Substitutions in a minibinder against the transcriptional regulator MraZ

Target sequence, MraZ from Coriobacteriia (possibly a single domain of the protein): MAEDVNKVVDLNGLYRHKVDAKGRMSLPASFRKVLSTDLVVTRHPDDECLYVFEPDGFNAWVAGVFEDAFGKFDSSNDLHVRLRRKLKSRAVDVSIDAAGRIMLSADQRAAAGIGKDVVVVGNTGYFEVWDAKRYDEQDDEVDLGLLFKKS

Starting minibinder, 90 residues: SNLEKVRASRAEMEKMIREAVEETIGALRKSEAGVEAFTIEELVLVIEQAVQDALIEIGGYSEEVQKAVRKQVEAHKKLIKKIIKEELAK

Backbone model:
Amino acid sequence: MAEDVNKVVDLNGLYRHKVDAKGRMSLPASFRKVLSTDLVVTRHPDDECLYVFEPDGFNAWVAGVFEDAFGKFDSSNDLHVRLRRKLKSRAVDVSIDAAGRIMLSADQRAAAGIGKDVVVVGNTGYFEVWDAKRYDEQDDEVDLGLLFKKS
Amino acid sequence: SNLEKVRASRAEMEKMIREAVEETIGALRKSEAGVEAFTIEELVLVIEQAVQDALIEIGGYSEEVQKAVRKQVEAHKKLIKKIIKEELAK
Repeated sequence: MAEDVNKVVDLNGLYRHKVDAKGRMSLPASFRKVLSTDLVVTRHPDDECLYVFEPDGFNAWVAGVFEDAFGKFDSSNDLHVRLRRKLKSRAVDVSIDAAGRIMLSADQRAAAGIGKDVVVVGNTGYFEVWDAKRYDEQDDEVDLGLLFKKS
Repeated sequence: SNLEKVRASRAEMEKMIREAVEETIGALRKSEAGVEAFTIEELVLVIEQAVQDALIEIGGYSEEVQKAVRKQVEAHKKLIKKIIKEELAK
């Protein structure tokens, strides 16, 4: 019985970092303390940002995408097989180097519109990397008051 | 104010920089890649971001605080480079 097997990494905070000329980005020290060294970088479905997962978190995320769209992955359905192949082909395995950095591939940066300035923002089970200008535009559109009305 | 919380004197900034440099270079010396795998410019960026992040955790994540922190740390780039070189020479 595996009721407590999903130890989800909680990552809090928002950090403004730079991507160097080679495509490397430092992780916040607080994130490095709780993350495994091996990570998976993938594209947001609408290419708004990049998601960074621990490997088990990526596998769970892929499964969740199929659950939401189709109820369950069906290995006999050619469309499901092709969709999963495409999701996995966009993912890049990376490791945190000794200086605490990860590589963001040129293709992933181009897809997500990521320039030199990024926002690294925590989430439950993963973190996100956004182009800083794009992040600021979308953040201005969302009001936390929607969650805490009549407080 | 949160801006006042992240304002550091030159001496306080130097202390933070030295701690970050010692921790980073110490880790690199213990790694298989070694410290020689990194350029001075790569190390400067790593240290700048580490110091910025430490200050952000004190003052909060608002855009106003982050801009002030970045400006303050960038003003100490020469000191960061100097301290990196001093630590590398050990």

The site on MraZ centres on a strand running from Leu14 through Tyr15, Arg16 and His17 to Lys18, which offers aromatic rings, long basic side chains and backbone groups for hydrogen bonding. It also includes the charged loop residues Asp20 and Lys22, the stretch from Ser26 to Ser30, and the loop from Asp97 to Ala99 with nearby Arg101. The binder faces this surface mainly with helix 3, supported by helices 2 and 4 and the connecting loops.

All structures and binding outcomes here are computed predictions, and none comes from an assay. Each round modifies the running best and is compared with it.

Round 1 changes Ala33 to Glu in the binder loop after helix 2, where alanine has no steady contact with the target. Predicted affinity increases, and Glu33 is carried forward. The glutamate hydrogen bonds to the backbone of target Ala98. Its longer, polar side chain probably gives the loop an anchor that a methyl group cannot provide.

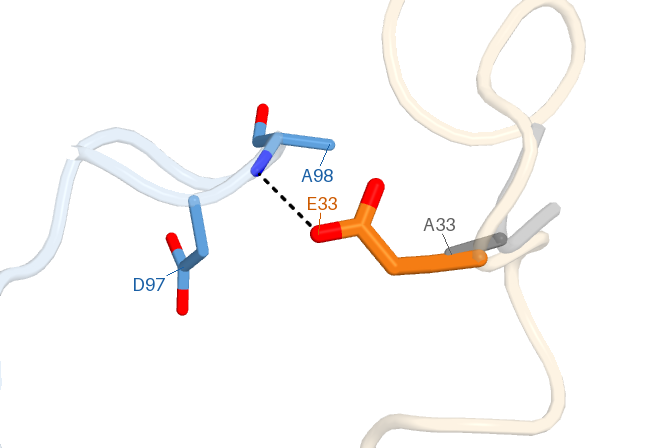
Binder Ala33 to Glu near target Asp97 and Ala98, with the old side chain in gray, the new one in orange and target residues in blue. Here and below, any dashes link polar atoms that lie close in one sampled model; the description keeps to bonds found in a majority of the models.

Round 2 changes Asp53 to Tyr in helix 3. The aspartate rests against target Tyr15 and His17 and hydrogen bonds to the histidine. Predicted affinity decreases sharply, so Asp53 stays. Tyrosine keeps those contacts, reaches target Ser26, Leu27 and Pro28, and bonds to the Ser26 backbone, but binder Leu45 loses its packing against target Lys18. Making room for the ring may shift the helix at a cost greater than the added contacts repay.

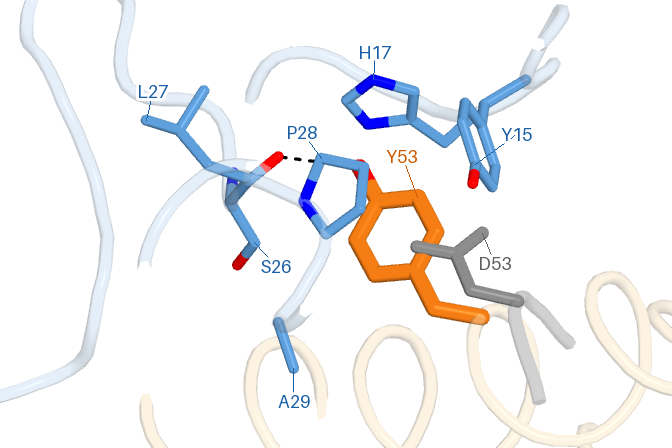
Binder Asp53 to Tyr, with target Tyr15, His17 and Ser26 through Ala29.

Round 3 tries Asp53 to Ile, replacing the same partner of target Tyr15 and His17. The result is a large decrease in predicted affinity, and the substitution is dropped. The variant cannot be placed reliably on the target. Isoleucine has no side-chain group to bond with His17, but since tyrosine kept such a bond, the small size or charge of aspartate probably matters too.

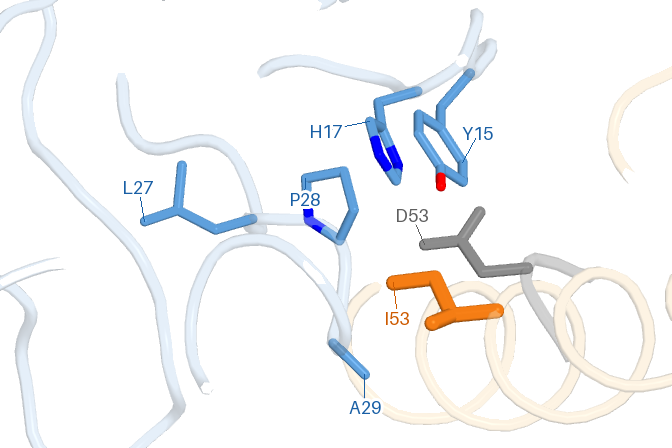
Binder Asp53 to Ile, with target Tyr15, His17 and Pro28.

Round 4 changes Leu28 to Ile in helix 2, where leucine lies against target Ala98 and Ala99. Predicted affinity increases, and Ile28 joins the running best. Isoleucine touches the same alanines, so the contacts do not explain the gain.

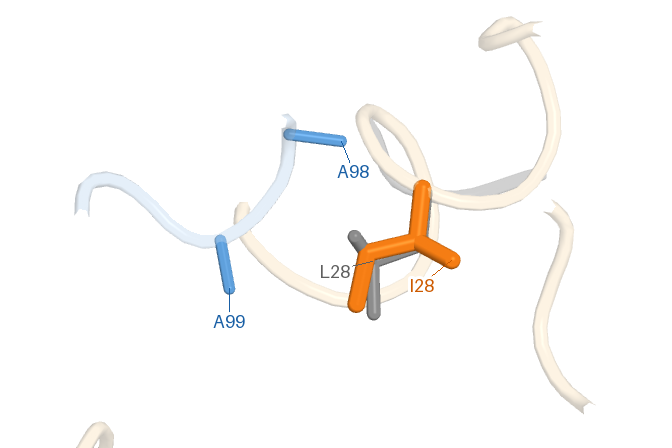
Binder Leu28 to Ile beside target Ala98 and Ala99.

Round 5 combines Ile40 to Met and Gln49 to Met in helix 3 with Gln66 to His in helix 4. Ile40 has no steady target contact. Gln49 lies against target His17 and hydrogen bonds to Ser26 and the Lys18 backbone, while Gln66 touches target Leu14 and Arg16 and bonds to their backbones. Together the substitutions increase predicted affinity, and all three are kept.

Met40 stays out of contact, and Met49 retains only the packing against target His17. His66 lies along target Leu14, Tyr15 and Arg16, still bonding to the Arg16 backbone. Elsewhere, binder Gln52 gains a hydrogen bond to that backbone and binder Ile56 meets target Tyr15. A closer fit along the strand may outweigh the lost bonds, though no single substitution can be credited.

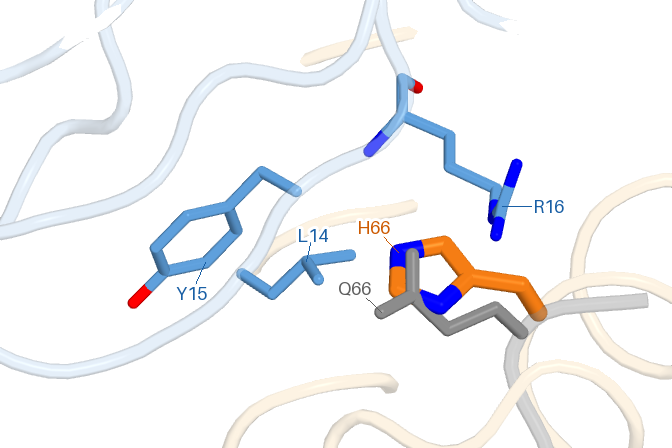
Binder Gln66 to His, with target Leu14, Tyr15 and Arg16.

Round 6 changes Ile56 to Phe, at a helix 3 position that leans on target Tyr15. Predicted affinity decreases, and Ile56 is retained. Phenylalanine finds no lasting contact, and neighbouring binder Glu57 loses its hold on target Tyr15 and Ser30. The ring probably fits poorly here and unsettles this end of the helix.

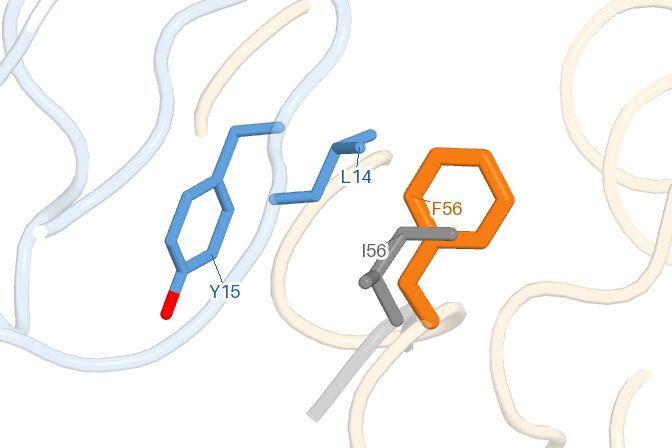
Binder Ile56 to Phe near target Leu14 and Tyr15.

Round 7 makes Glu42 to Ala and Asp53 to Asn in helix 3, with Arg70 to Ala in helix 4. Glu42 forms salt bridges with target Lys22 and Arg101, close to the like charge of Asp20. Asp53 touches target Tyr15, His17 and now Pro28, bonding to His17, and Arg70 sits near the positive target Lys18. Predicted affinity decreases greatly, and the set is discarded. No dependable binding arrangement emerges. Losing the salt bridges or the charge at position 53 could be responsible, but their effects cannot be separated.

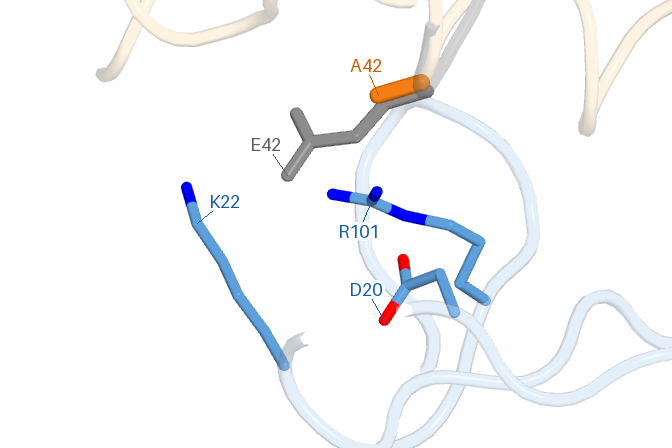
Binder Glu42 to Ala, laid onto the earlier design's pose, with target Asp20, Lys22 and Arg101.

Round 8 changes Glu57 to His in helix 3. The glutamate packs against target Tyr15 and hydrogen bonds to it and to Ser30. With histidine, predicted affinity decreases, so Glu57 stays. His57 only grazes Tyr15, suggesting that a stiff ring cannot reach these hydroxyl groups as a flexible carboxylate side chain does.

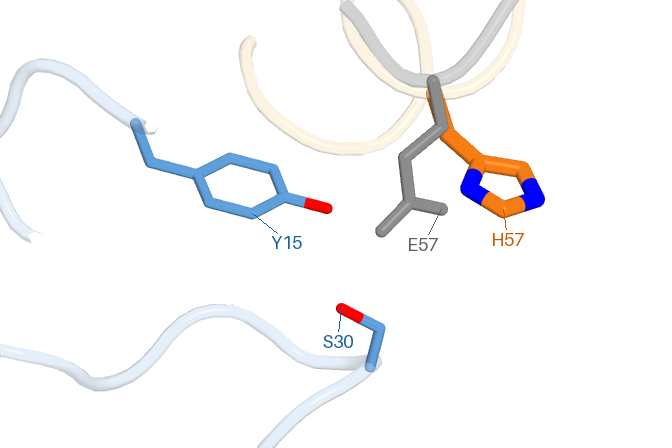
Binder Glu57 to His, with target Tyr15 and Ser30.

Round 9 combines Met49 to Phe, Tyr61 to His and His66 to Asn. Met49 touches target His17, and Tyr61, in the loop before helix 4, covers target Gly13 through Tyr15. His66 follows target Leu14 through Arg16 and bonds to the Arg16 backbone. Predicted affinity decreases, and none is kept.

Phe49 spreads onto target Tyr15 and Ser26 through Pro28, His61 trades packing against target Leu14 for a backbone hydrogen bond, and Asn66 scarcely reaches the strand. Among other shifts, binder Glu33 and Gln52 lose their bonds to the target backbone. These losses may outweigh the wider reach of Phe49, although no substitution is isolated.

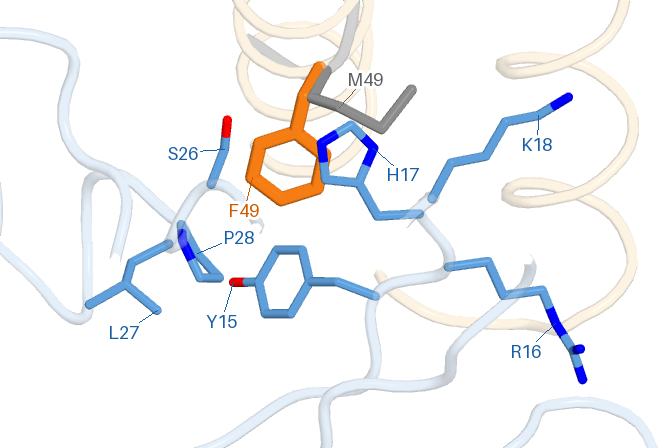
Binder Met49 to Phe, with target Tyr15 through Lys18 and Ser26 through Pro28.

Round 10 makes Glu42 to Pro, Asp53 to Tyr and Glu57 to Lys. These helix 3 acids respectively pair with target Lys22 and Arg101, bond to His17, and bond to Tyr15 and Ser30. A steep decrease in predicted affinity leaves the running best as it is. The binder has no reliable placement. Tyr53 is already unfavorable alone, proline may distort the helix, and lysine cannot accept hydrogen bonds through its charged side chain.

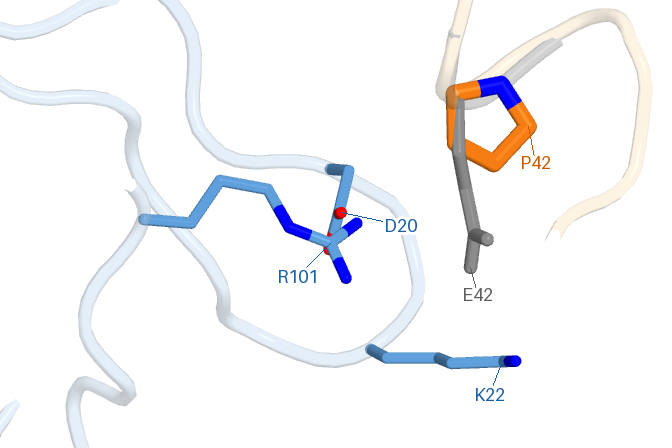
Binder Glu42 to Pro, laid onto the earlier design's pose, with target Asp20, Lys22 and Arg101.

Round 11 tries Ile56 to Leu at the contact with target Tyr15. Predicted affinity decreases, and isoleucine stays. Leucine only brushes target Leu14 and Tyr15, and binder Glu63 comes away from target Arg16, although binder Ile28 and Tyr61 gain contacts. Since both leucine and phenylalanine lose the packing, the branching of isoleucine seems to matter beyond its hydrophobicity.

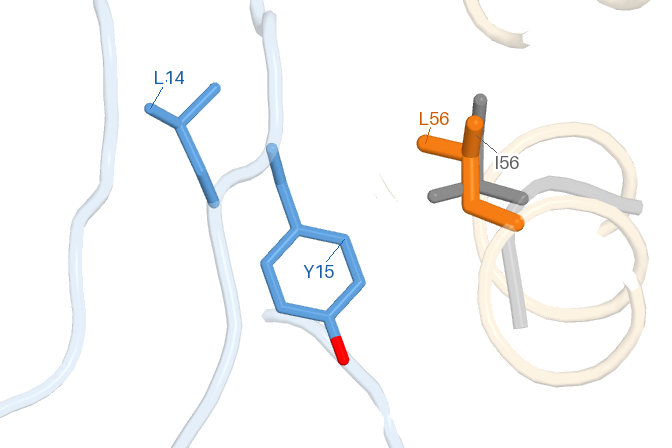
Binder Ile56 to Leu near target Leu14 and Tyr15.

Round 12 changes Leu45 to Phe in helix 3, where leucine sits against target Lys18 and Asp20. This decreases predicted affinity greatly and is not carried forward. Phenylalanine still touches Lys18 but no longer Asp20. That loss alone hardly explains so large an effect, and the rigid ring may simply suit the space poorly.

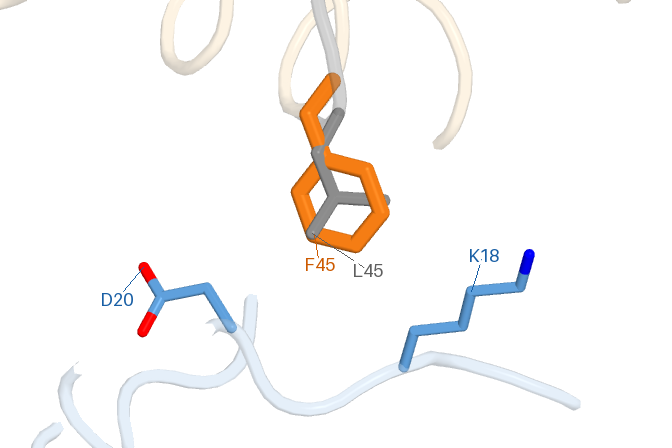
Binder Leu45 to Phe, with target Lys18 and Asp20.

Round 13 changes Arg70 to Leu, removing a helix 4 positive charge near target Lys18. Predicted affinity decreases, so Arg70 remains. Leucine makes no steady target contact, binder Ile56 leaves target Tyr15, and binder Glu63 moves away from target Arg16 and Asp136. Arginine may help position this part of the binder despite the apparent repulsion.

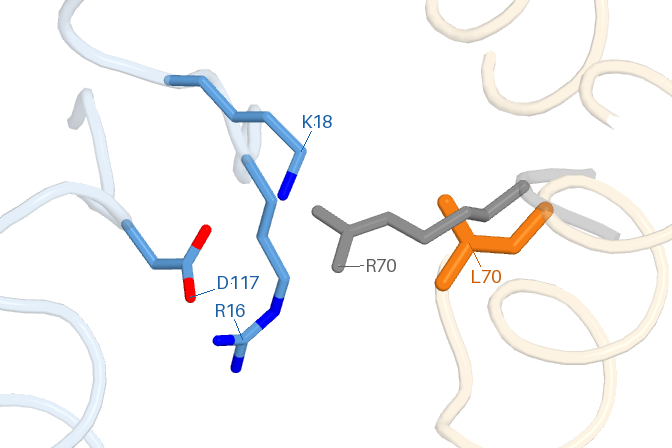
Binder Arg70 to Leu, with target Arg16, Lys18 and Asp117.

Round 14 applies Asp53 to Ile to the present running best, in which the aspartate touches target Tyr15, His17 and Pro28 and bonds to His17. Again predicted affinity decreases sharply, and Asp53 stays. The complex is too uncertain for contacts to be read. The substitutions kept since round 3 apparently do not make up for losing the aspartate.

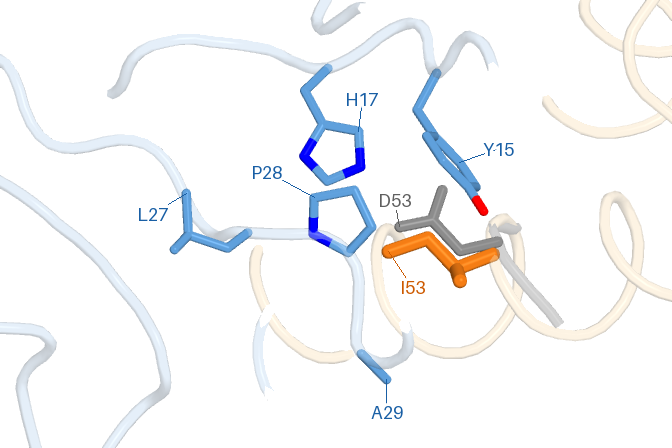
Binder Asp53 to Ile, laid onto the earlier design's pose, with target Tyr15, His17 and Pro28.

Round 15 changes Glu63 to Ala in helix 4. The glutamate rests on target Arg16, near the like charge of target Asp136. Predicted affinity is essentially unchanged, and the running best keeps Glu63. Alanine makes only glancing contact with Arg16, so lost packing and relieved repulsion may cancel, or both may be minor.

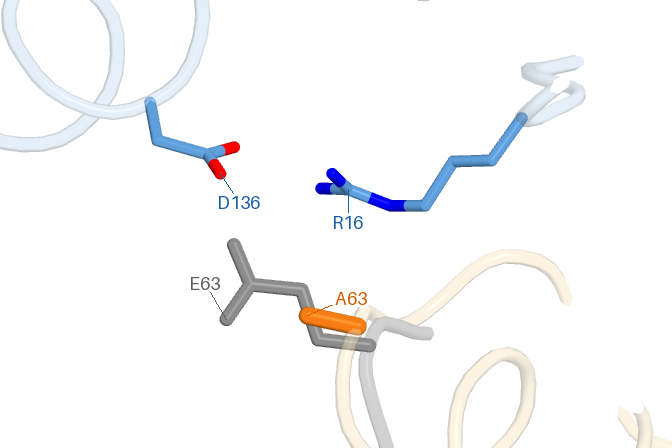
Binder Glu63 to Ala, with target Arg16 and Asp136.

Round 16 tries Asp53 to Trp at the contact with target Tyr15, His17 and Pro28. There is a large decrease in predicted affinity, and the variant is set aside. It settles into no trustworthy position on the target. Taken with tyrosine and isoleucine, this suggests that the spot disfavors larger, uncharged side chains.

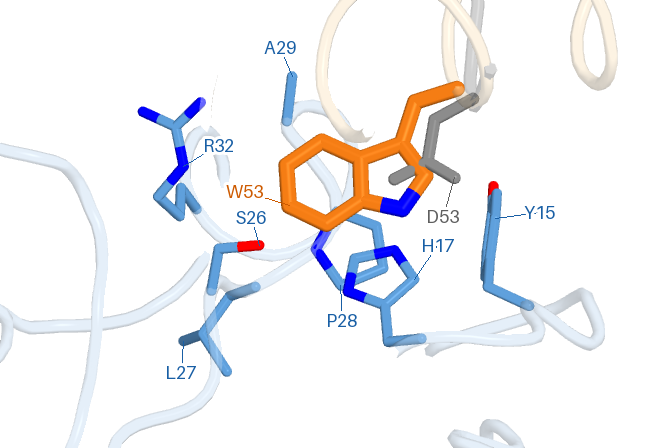
Binder Asp53 to Trp, laid onto the earlier design's pose, with target Tyr15, His17, Ser26 through Ala29 and Arg32.

Round 17 combines Leu45 to Glu, Asp53 to Tyr and Arg70 to Gln. Leu45 touches target Lys18 and Asp20, Asp53 sits among target Tyr15, His17 and Pro28, and Arg70 lies near target Lys18. Predicted affinity decreases greatly, and none is adopted.

Glu45 gives up the packing and puts a negative charge near target Asp20. Tyr53 again reaches target Ser26 through Pro28, and Gln70 has no steady contact. Binder Glu42 loses its salt bridge to target Lys22, and binder Gln52 its bond to the target Arg16 backbone. Round 2 suggests that Tyr53 could account for much of the decrease, with repulsion at position 45 possibly adding to it.

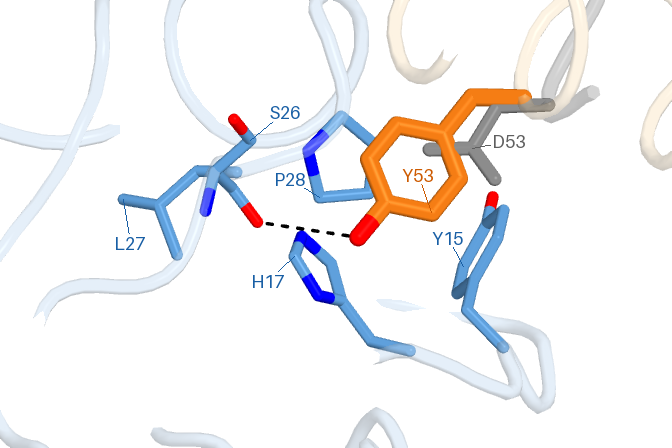
Binder Asp53 to Tyr, with target Tyr15, His17 and Ser26 through Pro28.

The best design overall is the one from round 5, carrying Leu28 to Ile, Ala33 to Glu, Ile40 to Met, Gln49 to Met and Gln66 to His. Its predicted affinity is far higher than that of the start, and its interface is modelled with confidence.

Final sequence: SNLEKVRASRAEMEKMIREAVEETIGAIRKSEEGVEAFTMEELVLVIEMAVQDALIEIGGYSEEVHKAVRKQVEAHKKLIKKIIKEELAK

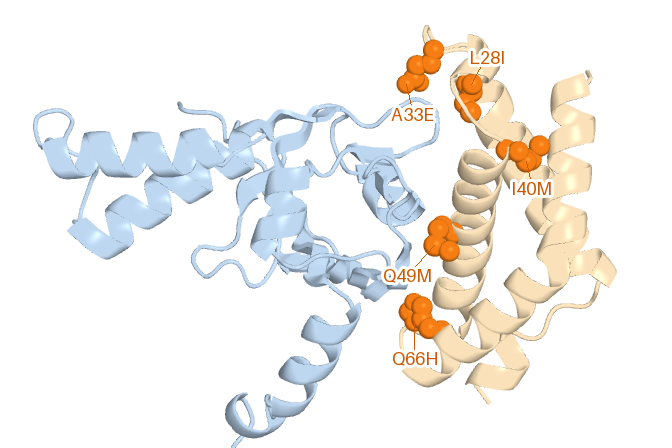
The whole final complex, with the target in pale blue, the binder in pale orange and side chains that differ from the start as orange spheres.

Against MraZ, the predictions favor a helix fitted closely along the target strand from Leu14 to Lys18. The clearest preference is for a small acid, binder Asp53, beside target His17. Around it they favor aliphatic side chains of particular shape, Leu45 against target Lys18 and Asp20 and Ile56 against target Tyr15, with Glu57 bonding to target Tyr15 and Ser30. At target Ala98, they favor Ile28 for packing and Glu33 for a backbone hydrogen bond.

Binder Glu42 supplies salt bridges, and Met49, Tyr61 and His66 pack along the strand, but the evidence for these comes only from combined substitutions. Binder position 63 tolerates alanine, whereas Arg70 is preferred to leucine despite a nearby like charge. The predictions argue against bulky or hydrophobic replacements at binder position 53, phenylalanine at 45 or 56, leucine at 56 and histidine at 57, and against adding contacts in one place at the expense of the fit elsewhere.